# Reading a nanobody interface on a HEPN domain, one mutant at a time

The target is a HEPN domain-containing protein, and the binder is a nanobody of 115 residues. HEPN domains are small helical folds found across many forms of life.

Target sequence: MTLDELEREGYIKRLPADKKKVEDALNIAKRDVKVAKSVLREDVDWAFPIAYNAMLQAIRALMFSKGYRPSGRNQHISVVRFAELFLRREDVIVLDRMRRKRHATIYDTAGTISIREAENAVERAEKLVHEIERMLKGD

Starting nanobody: QVQLQESGGGLVQPGGSLRLSCAASGSISGIFMMGWYRQPPGKQREWVATIIKNVLTVYADSVKGRFAISRDNAKNTVYLQMNDLKPEDTAVYYCNAEEGLDASWGQGTQVTVSS

Predicted starting complex, target first:
């Protein structure tokens, strides 16, 4: 799909580019990586959704830099659809898997996320945040 | 979406203390993460501290041991106790709350640490 098609389908909406919005979203993503790393030793069930949020915020920074914002009933899906256009397919598959699993953890009892899964989520979030930061410097 | 208002900033000497407050327009009990950022003169906004629910606190390395974040859900207020203040702590301090994908920010309160 193209950006125009995503807009027509209601996943994204045009927004004038704003360096402050880009900076704020990227700062939240970087903060979330640091917090997820700290929490990982305390509560793995919280480390996973915080790492996932880091990824979402980094992609929102990229969206803002290109003059768009997420829109529609499920803005998490809108972020994934945007990511399909700009990120490696492997990263998008992981992001979408984490989105679906994060939803399950909200409604499940403790122990849904293993230590290994939480560690992998934090590592992947950190890599994606760094990759997006490098993309934003090339803009 | 919650509205946030910071207070308690001011001029203080090195080694001094200040307590910042962040009053929310509504209930904060359902808000997963709240925190503080600061913007030093001529620099980008930087993260200071986060409180997760009413349980876990996380700090930037530059403020560990000197700053303490706390949260009073009954008063819908988040606090930042700042001790042993240094000139490099001079900044506008912003309160932050995350609701869904969007974040709510306060307007900021100035902290100046100077002789």

Residues are numbered sequentially along each chain, so the nanobody numbers don't follow an antibody numbering scheme.

Every structure and every binding outcome here is a computer prediction; nothing was measured in the lab.

The binder sits mainly on the target's helices, where charged and greasy residues alternate. Target Trp46, Ile50, Val35 and Val39 offer a hydrophobic surface to the nanobody's CDR1 and CDR2. CDR3 faces Arg31, Asp32 and Asn53, then reaches a pocket lined by the target's Leu56, Arg60, Gln75 and His76. On the framework side, binder Arg45 pairs with target Asp24, and binder Trp47 and Trp105 cover more of the helical surface.

Each mutant below is built on the baseline, meaning the best design so far. Its changes are kept only if the prediction improves.

## F32L/M33L/L56I

In CDR1, binder Phe32 touches target Trp46 and Ile50, and its neighbor Met33 also rests on Ile50. Binder Leu56, in CDR2, lies against Val39. All three are exchanged for other hydrophobic residues.

Following F32L/M33L/L56I, the complex with the target is predicted to be more stable. Leu32 keeps Trp46 but lets go of Ile50, while Leu33 and Ile56 hold their old partners. Elsewhere, binder Asp102 loses a salt bridge with Arg60. The contacts alone don't explain the gain. All three changes join the baseline.

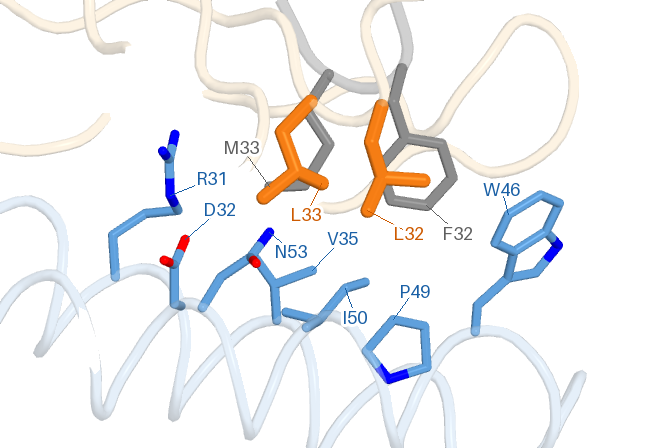
Close-up of F32L and M33L near target Trp46, Pro49 and Ile50, with the old side chains in gray, the new ones in orange and the target's residues in blue. In every panel, a dashed line is a polar contact in that particular model; the text counts only contacts that most of the models share.

## L33E/I56M/L101F/D102N

Leu33 and Ile56 now rest on target Ile50 and Val39. In CDR3, binder Leu101 fills the pocket formed by the target's Leu56, Arg60, Gln75, His76 and Val79, while Asp102 only grazes Gln57.

Carrying L33E/I56M/L101F/D102N, the binder is, in relation to the baseline, strongly impaired in predicted binding. Glu33 forms a salt bridge with Arg31 but also sits close to Asp32, which has the same charge. Met56 spreads onto Asp43 and Trp46, Phe101 keeps the pocket contacts and adds Pro70, and Asn102 hydrogen-bonds to Arg60. A likely problem is the negative charge at 33, placed beside Asp32 and on greasy Ile50. The baseline stands.

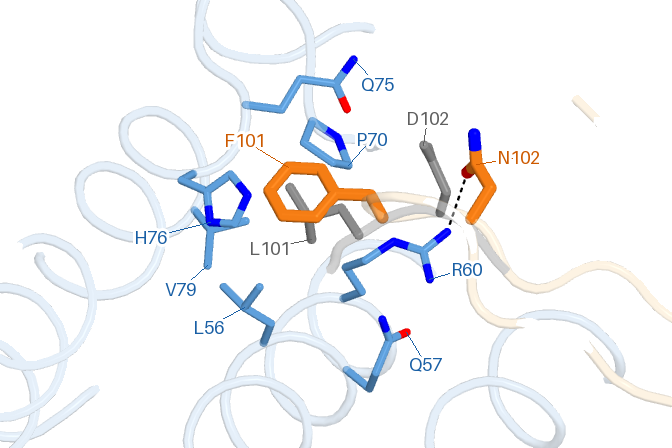
Close-up of L101F and D102N near target Leu56, Arg60, Pro70 and His76.

## T50I/E98F/L101V

Binder Thr50, in CDR2, hydrogen-bonds to Arg31 and touches Val35. Glu98, in CDR3, forms a salt bridge with Arg31 and a hydrogen bond to Gln57, though it sits near Asp32. Leu101 is in its pocket.

For this binder, T50I/E98F/L101V is predicted to hinder binding. Ile50 still covers Arg31 and Val35 but has lost the hydrogen bond. Phe98 keeps its contact with Ile28 and Gln57 without the charge pairing, and the shorter Val101 no longer touches the target's Leu56. The likely cost is that Arg31 loses two polar partners at once. None of the three changes is kept.

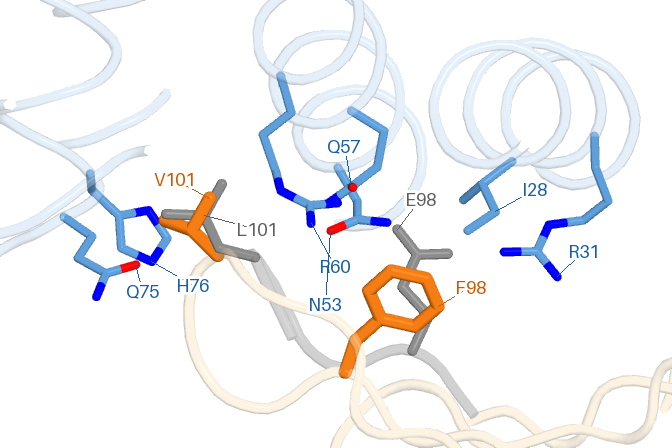
Close-up of E98F and L101V near target Ile28, Arg31, Gln57 and His76.

## L33A/K53R/L101I

Leu33 sits on Ile50 and Leu101 in the CDR3 pocket. Binder Lys53, in CDR2, lies along target Trp46.

Following L33A/K53R/L101I, the complex is predicted to be much less stable. Ala33 has no lasting contact with the target. Arg53 stays on Trp46, and Ile101 gives up the target's Leu56 but gains Pro70 and a hydrogen bond from its backbone to Gln57. Alanine is probably too small to replace leucine's contact with Ile50, although the three changes can't be separated here. The baseline is unchanged.

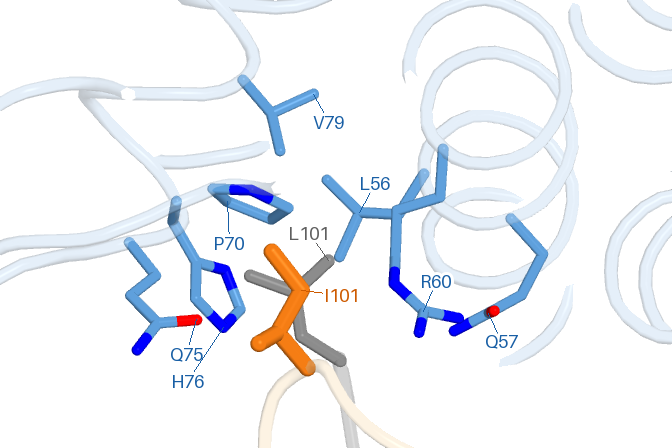
Close-up of L101I near target Leu56, Gln57, Pro70 and His76.

## T50Y/I52M/G100K/L101Q

Thr50 bonds to Arg31, and binder Ile52 touches Val35, Val39, Trp46 and Ile50. Gly100 makes a backbone hydrogen bond to Gln57, next to Leu101 in its pocket.

Carrying T50Y/I52M/G100K/L101Q, the binder is strongly impaired in predicted binding relative to the baseline. The model can't place this mutant reliably on the target, so its new contacts can't be read. Putting polar glutamine where leucine filled a largely greasy pocket may contribute, but any of the four changes could be involved. The baseline stays as it was.

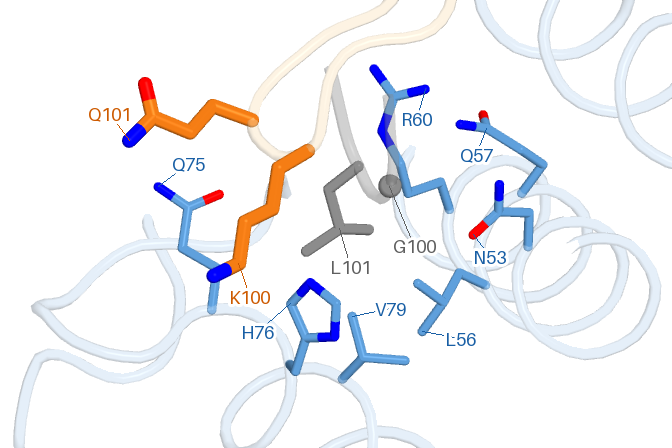
Close-up of G100K and L101Q, with the mutant laid onto the earlier design's pose, near target Gln57, Arg60 and His76.

## I56G/L101I

Ile56 rests on Val39, and Leu101 fills its pocket.

For this binder, I56G/L101I is predicted to be about binding-neutral. Gly56 has no lasting contact. Ile101 keeps the target's Leu56, Gln75 and Val79, adds Pro70, and hydrogen-bonds through its backbone to Gln57 and Arg60. Nearby, binder Val55 now touches Trp46, and Asp102 forms a salt bridge with Arg60. These new contacts may offset what the glycine gives up. With no gain, the baseline remains.

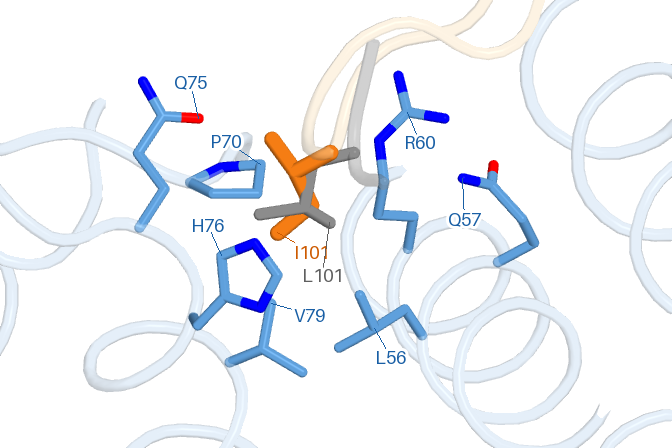
Close-up of L101I near target Leu56, Arg60, Pro70 and Val79.

## I52V/A103I

Ile52 spans Val35, Val39, Trp46 and Ile50. Binder Ala103, late in CDR3, makes only glancing contact with Ile28 and Arg60.

Following I52V/A103I, the complex is predicted to be more stable. Val52 keeps Trp46 and Ile50 but gives up both valines. Ile103 now rests firmly on Ile28 and Gln57, while Glu98 loses its contacts with Gln57. The larger hydrophobic side chain at 103 probably suits Ile28, though the two changes weren't tested apart. Both enter the baseline.

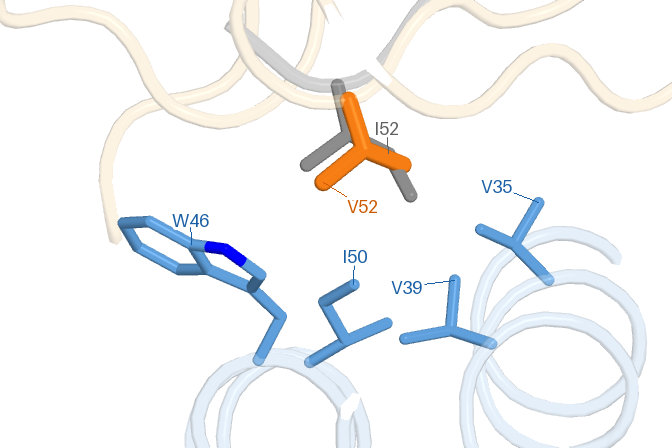
Close-up of I52V near target Val35, Val39, Trp46 and Ile50.

## V52L/K53G/I56F/L101F

Val52 touches Trp46 and Ile50, Lys53 lies on Trp46, Ile56 meets Val39 and Glu42, and Leu101 occupies its pocket.

Carrying V52L/K53G/I56F/L101F, the binder is impaired in predicted binding compared with the baseline. Leu52 reaches Val39 again, and both phenylalanines keep the partners of the residues they replace. Gly53, however, has no steady contact, and neighboring Leu32 loses Pro49 and Ile50. Losing the side chain that covered Trp46 may be part of the cost. No change is carried forward.

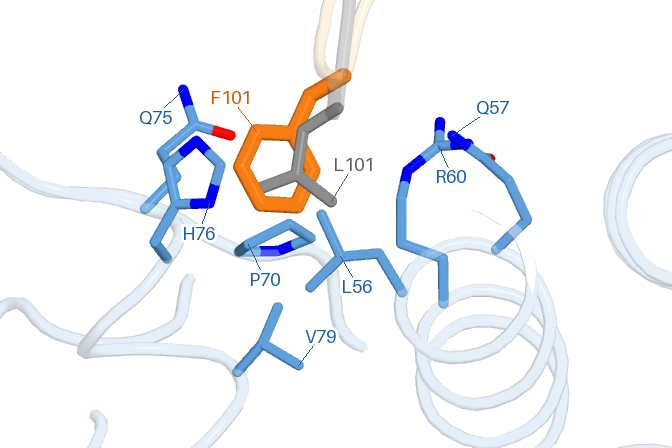
Close-up of L101F near target Leu56, Arg60, Pro70 and His76.

## K53S/E99N/I103V

Lys53 covers Trp46, binder Glu99 has no steady partner, and Ile103 rests on Ile28 and Gln57.

For this binder, K53S/E99N/I103V is expected to be roughly binding-neutral. Ser53 still touches Trp46, Asn99 is as idle as the glutamate was, and Val103 keeps Ile28 but not Gln57. Glu98 regains a hydrogen bond to Gln57. The interface has changed little, which fits the flat outcome. The baseline is retained.

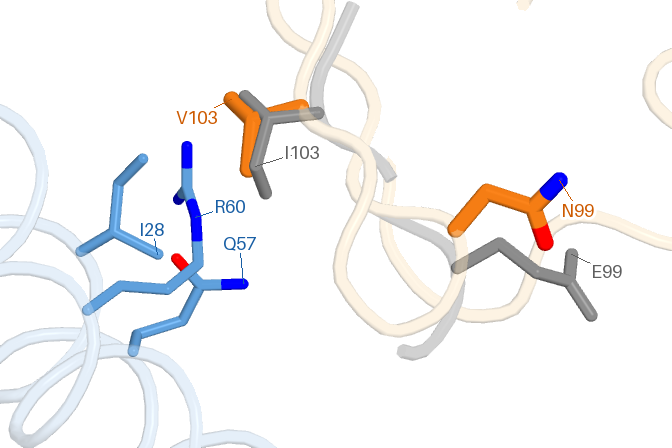
Close-up of E99N and I103V near target Ile28, Gln57 and Arg60.

## L33K/G100V

Leu33 sits on Ile50, and Gly100 offers its backbone hydrogen bond to Gln57.

Following L33K/G100V, the complex is predicted to be much less stable. Lys33 makes only fleeting contact with Ile50 and its surroundings, including Arg31. Val100 leans on His76, but the backbone bond to Gln57 is gone. A positive charge is probably a poor replacement for leucine on Ile50, and the valine may add its own cost. The baseline holds.

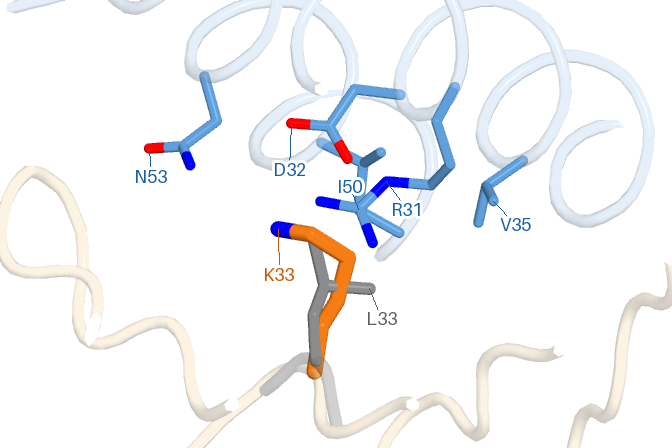
Close-up of L33K near target Arg31, Asp32, Ile50 and Asn53.

## T50S/E98K/L101F/I103S

Thr50 and Glu98 both engage Arg31, Leu101 fills the pocket, and Ile103 covers Ile28 and Gln57.

Carrying T50S/E98K/L101F/I103S, the binder is strongly impaired in predicted binding against the baseline. Ser50 and Ser103 only skim their old partners, and Lys98 has just passing contact with Asn53 and Gln57. Phe101 keeps the pocket and adds Pro70, but Leu33 comes away from Ile50. Lysine can't replace glutamate's attraction to positively charged Arg31, a likely part of this loss. All four changes are dropped.

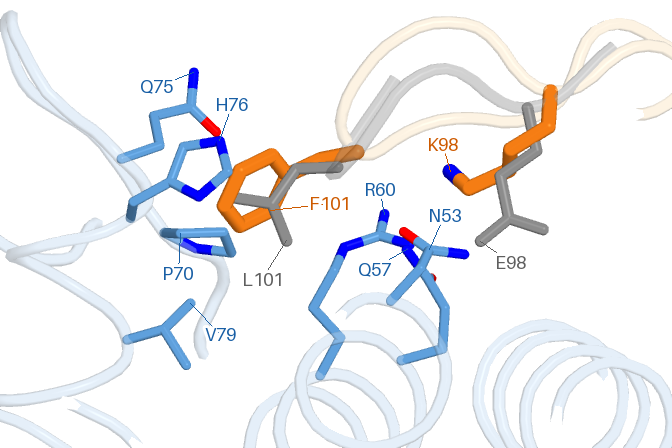
Close-up of E98K and L101F near target Asn53, Gln57, Pro70 and His76.

## K53R/V55G/E98Q/I103V

Lys53 lies on Trp46, and Val55 has no steady contact. Glu98 pairs with Arg31 but sits near Asp32, and Ile103 rests on Ile28 and Gln57.

For this binder, K53R/V55G/E98Q/I103V is predicted to help binding. Arg53 stays on Trp46, where binder Asn54 joins it. Gly55 remains free of the target, Val103 keeps Ile28, and Gln98 hydrogen-bonds to both Arg31 and Asp32. Neutral glutamine removes the like charge near Asp32, though that needn't be the source of the gain. All four changes join the baseline.

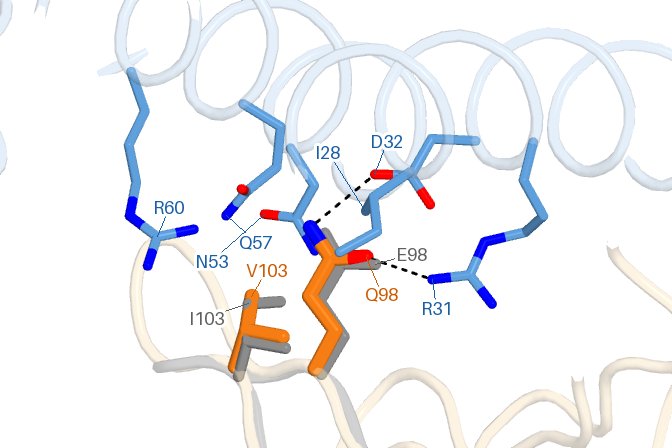
Close-up of E98Q and I103V near target Ile28, Arg31, Asp32 and Gln57.

## L33M/N54D/G55V/I56L

Leu33 rests on Ile50, Asn54 on Trp46, and Ile56 on Val39 and Glu42, while Gly55 touches nothing steadily.

Following L33M/N54D/G55V/I56L, the complex is predicted to be less stable. Met33 keeps Ile50 and Leu56 keeps Val39, but Asp54 leaves Trp46 and Val55 finds no partner. Leu32 also loses Pro49 and Ile50. Charged aspartate may suit Trp46 less well than neutral asparagine. The baseline is kept.

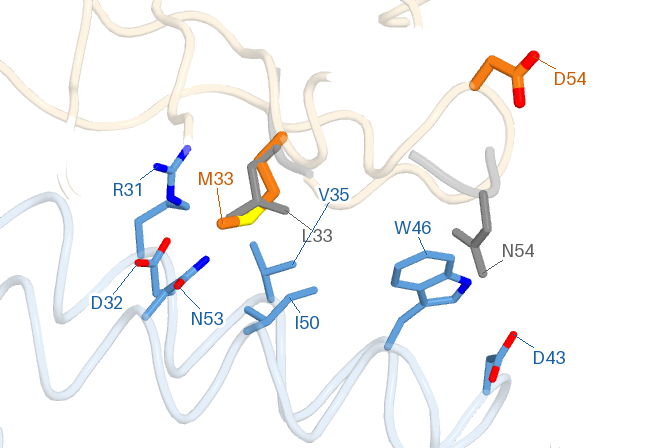
Close-up of L33M and N54D near target Asp43, Trp46 and Ile50.

## L32F/L33M/G55V/I56L

Leu32 touches Trp46, Pro49 and Ile50, beside Leu33 on Ile50. Gly55 is free, and Ile56 meets Val39 and Glu42.

Carrying L32F/L33M/G55V/I56L, the binder is strongly impaired in predicted binding relative to the baseline. Phe32 keeps Pro49 and Ile50 but loses Trp46, which Val55 and Leu56 now touch in place of Asn54. Met33 stays on Ile50. So many contacts survive that they don't account for the size of the drop. The baseline stands.

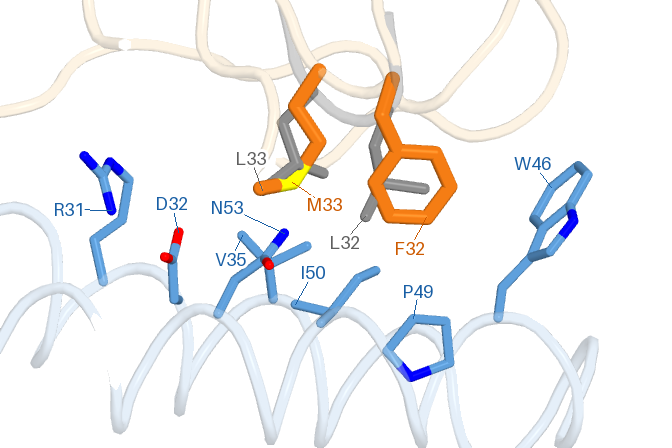
Close-up of L32F and L33M near target Trp46, Pro49 and Ile50.

## L33Y/V103N

Leu33 rests on Ile50, and Val103 on Ile28.

For this binder, L33Y/V103N is predicted to hinder binding strongly. Tyr33 gains contacts, touching Arg31, Asp32 and Ile50 and hydrogen-bonding to Asp32 and Asn53, while Asn103 stays on Ile28. But Leu32 loses Pro49 and Ile50, and Thr50 loses its bond to Arg31. The bulkier tyrosine may disturb its neighbors more than its own contacts repay. Neither change is kept.

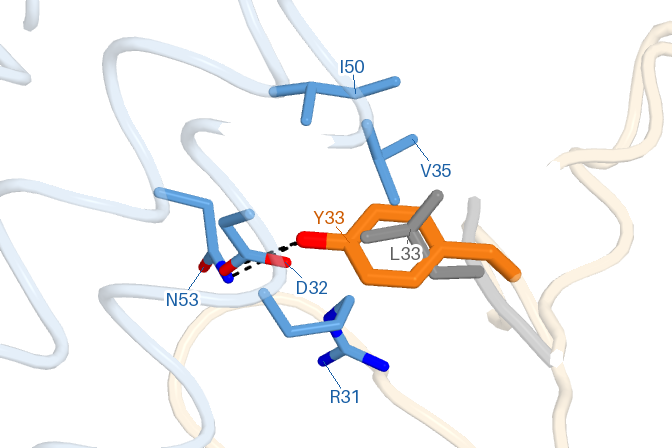
Close-up of L33Y near target Arg31, Asp32, Ile50 and Asn53.

## L33I/T50L/V52Y

Leu33 and Val52 both rest on Ile50, and Thr50 hydrogen-bonds to Arg31 while touching Val35.

Following L33I/T50L/V52Y, the complex is predicted to be much less stable. Ile33 only brushes Arg31, Asp32 and Asn53. Leu50 lies on Arg31 but has lost Val35, and Tyr52 touches Val35 and Ile50. Leucine's side chain can't supply the hydrogen bond threonine gave Arg31, a plausible part of the loss. The baseline remains.

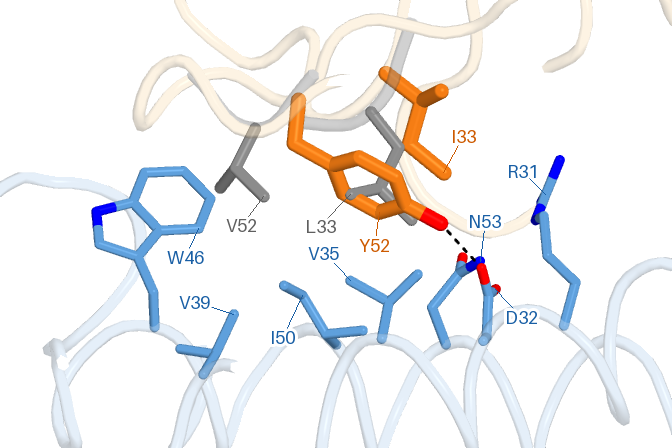
Close-up of L33I and V52Y near target Val35, Trp46, Ile50 and Asn53.

## Q98E/V103I

Gln98 hydrogen-bonds to Arg31 and Asp32, and Val103 rests on Ile28.

Carrying Q98E/V103I, the binder is about unchanged in predicted binding relative to the baseline. Glu98 forms a salt bridge with Arg31 and touches Asn53, but again sits near Asp32. Ile103 adds Gln57 to its contact with Ile28. Attraction to Arg31 and repulsion from Asp32 may roughly cancel. The baseline is unchanged.

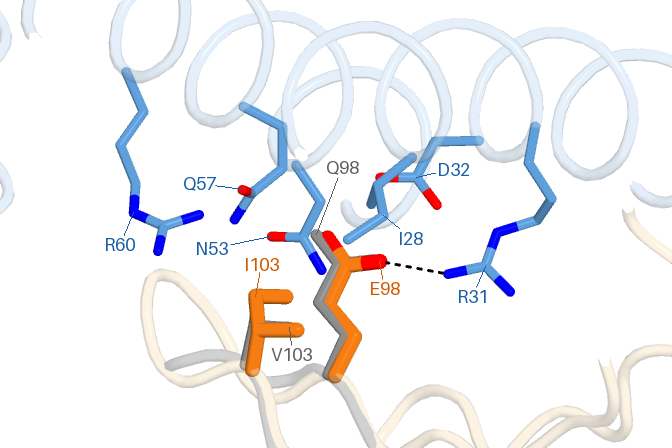
Close-up of Q98E and V103I near target Ile28, Arg31, Asp32 and Gln57.

## T57L/Q98E/E99N

Binder Thr57 has no steady contact, Gln98 bonds to Arg31 and Asp32, and Glu99 now forms a salt bridge with target Arg102.

For this binder, T57L/Q98E/E99N is predicted to be nearly binding-neutral. Leu57 is as idle as threonine was. Glu98 pairs with Arg31 and hydrogen-bonds to Gln57, again near Asp32, while Asn99 loses the bridge to Arg102. The contacts gained by Glu98 may offset that loss. These changes aren't adopted.

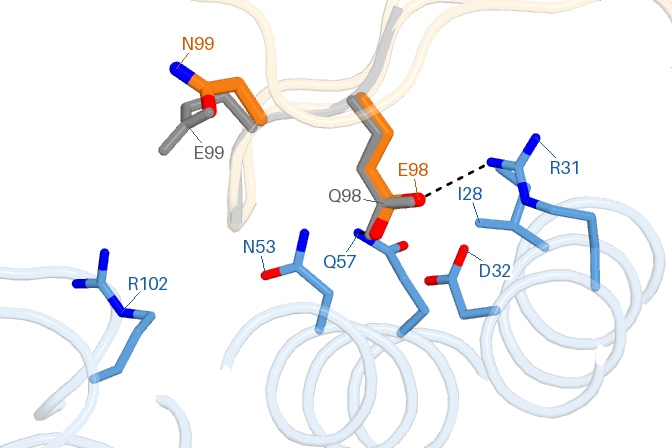
Close-up of Q98E and E99N near target Arg31, Asp32, Gln57 and Arg102.

## The best design

The mutant K53R/V55G/E98Q/I103V, built on the earlier accepted changes, remains the best. It is predicted to bind far better than the starting nanobody.

Final nanobody: QVQLQESGGGLVQPGGSLRLSCAASGSISGILLMGWYRQPPGKQREWVATIVRNGITVYADSVKGRFAISRDNAKNTVYLQMNDLKPEDTAVYYCNAQEGLDVSWGQGTQVTVSS

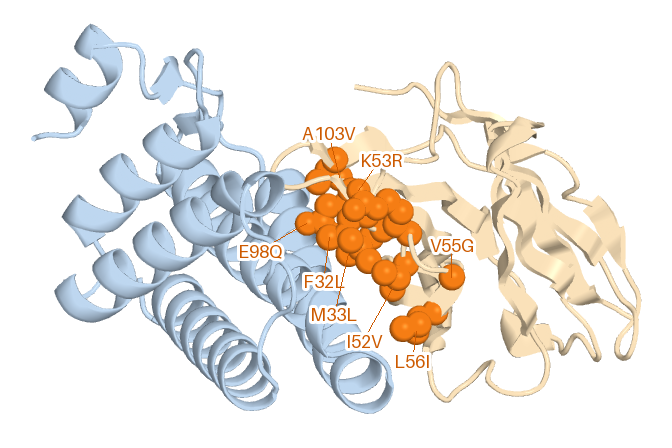
The whole final complex, with the target in pale blue, the binder in pale orange and the side chains that differ from the start as orange spheres.

## What this target wants from a binder

The predictions favor a greasy CDR1 and CDR2 surface against target Trp46, Ile50, Val35 and Val39. Leucine at binder position 33 is the most consistent preference: glutamate, alanine, lysine, methionine, tyrosine and isoleucine all appear in losing mutants, though always alongside other changes. Leucine also looks good at 32, and valine at 52. Position 56 is more forgiving, since glycine there came with a neutral result.

Position 50 favors threonine, which both touches Val35 and hydrogen-bonds to Arg31. At 53, a side chain that covers Trp46 seems useful: arginine is in the best design, and serine appeared in a neutral mutant.

In CDR3, leucine at 101 suits the pocket around the target's Leu56, Arg60, Gln75 and His76. Phenylalanine, valine and glutamine came only with losses, while isoleucine was tolerated once. Glycine at 100 is best left alone, as both replacements came with large predicted losses. Position 98 wants a partner for Arg31, and glutamine or glutamate will do; lysine and phenylalanine appeared only in losing mutants. At 103, valine or isoleucine covers Ile28 about equally well.

The main things to avoid are charge at 33, loss of the polar partners for Arg31, and replacements for the leucine at 101. Because most changes were tested together, these are preferences to test further rather than settled rules.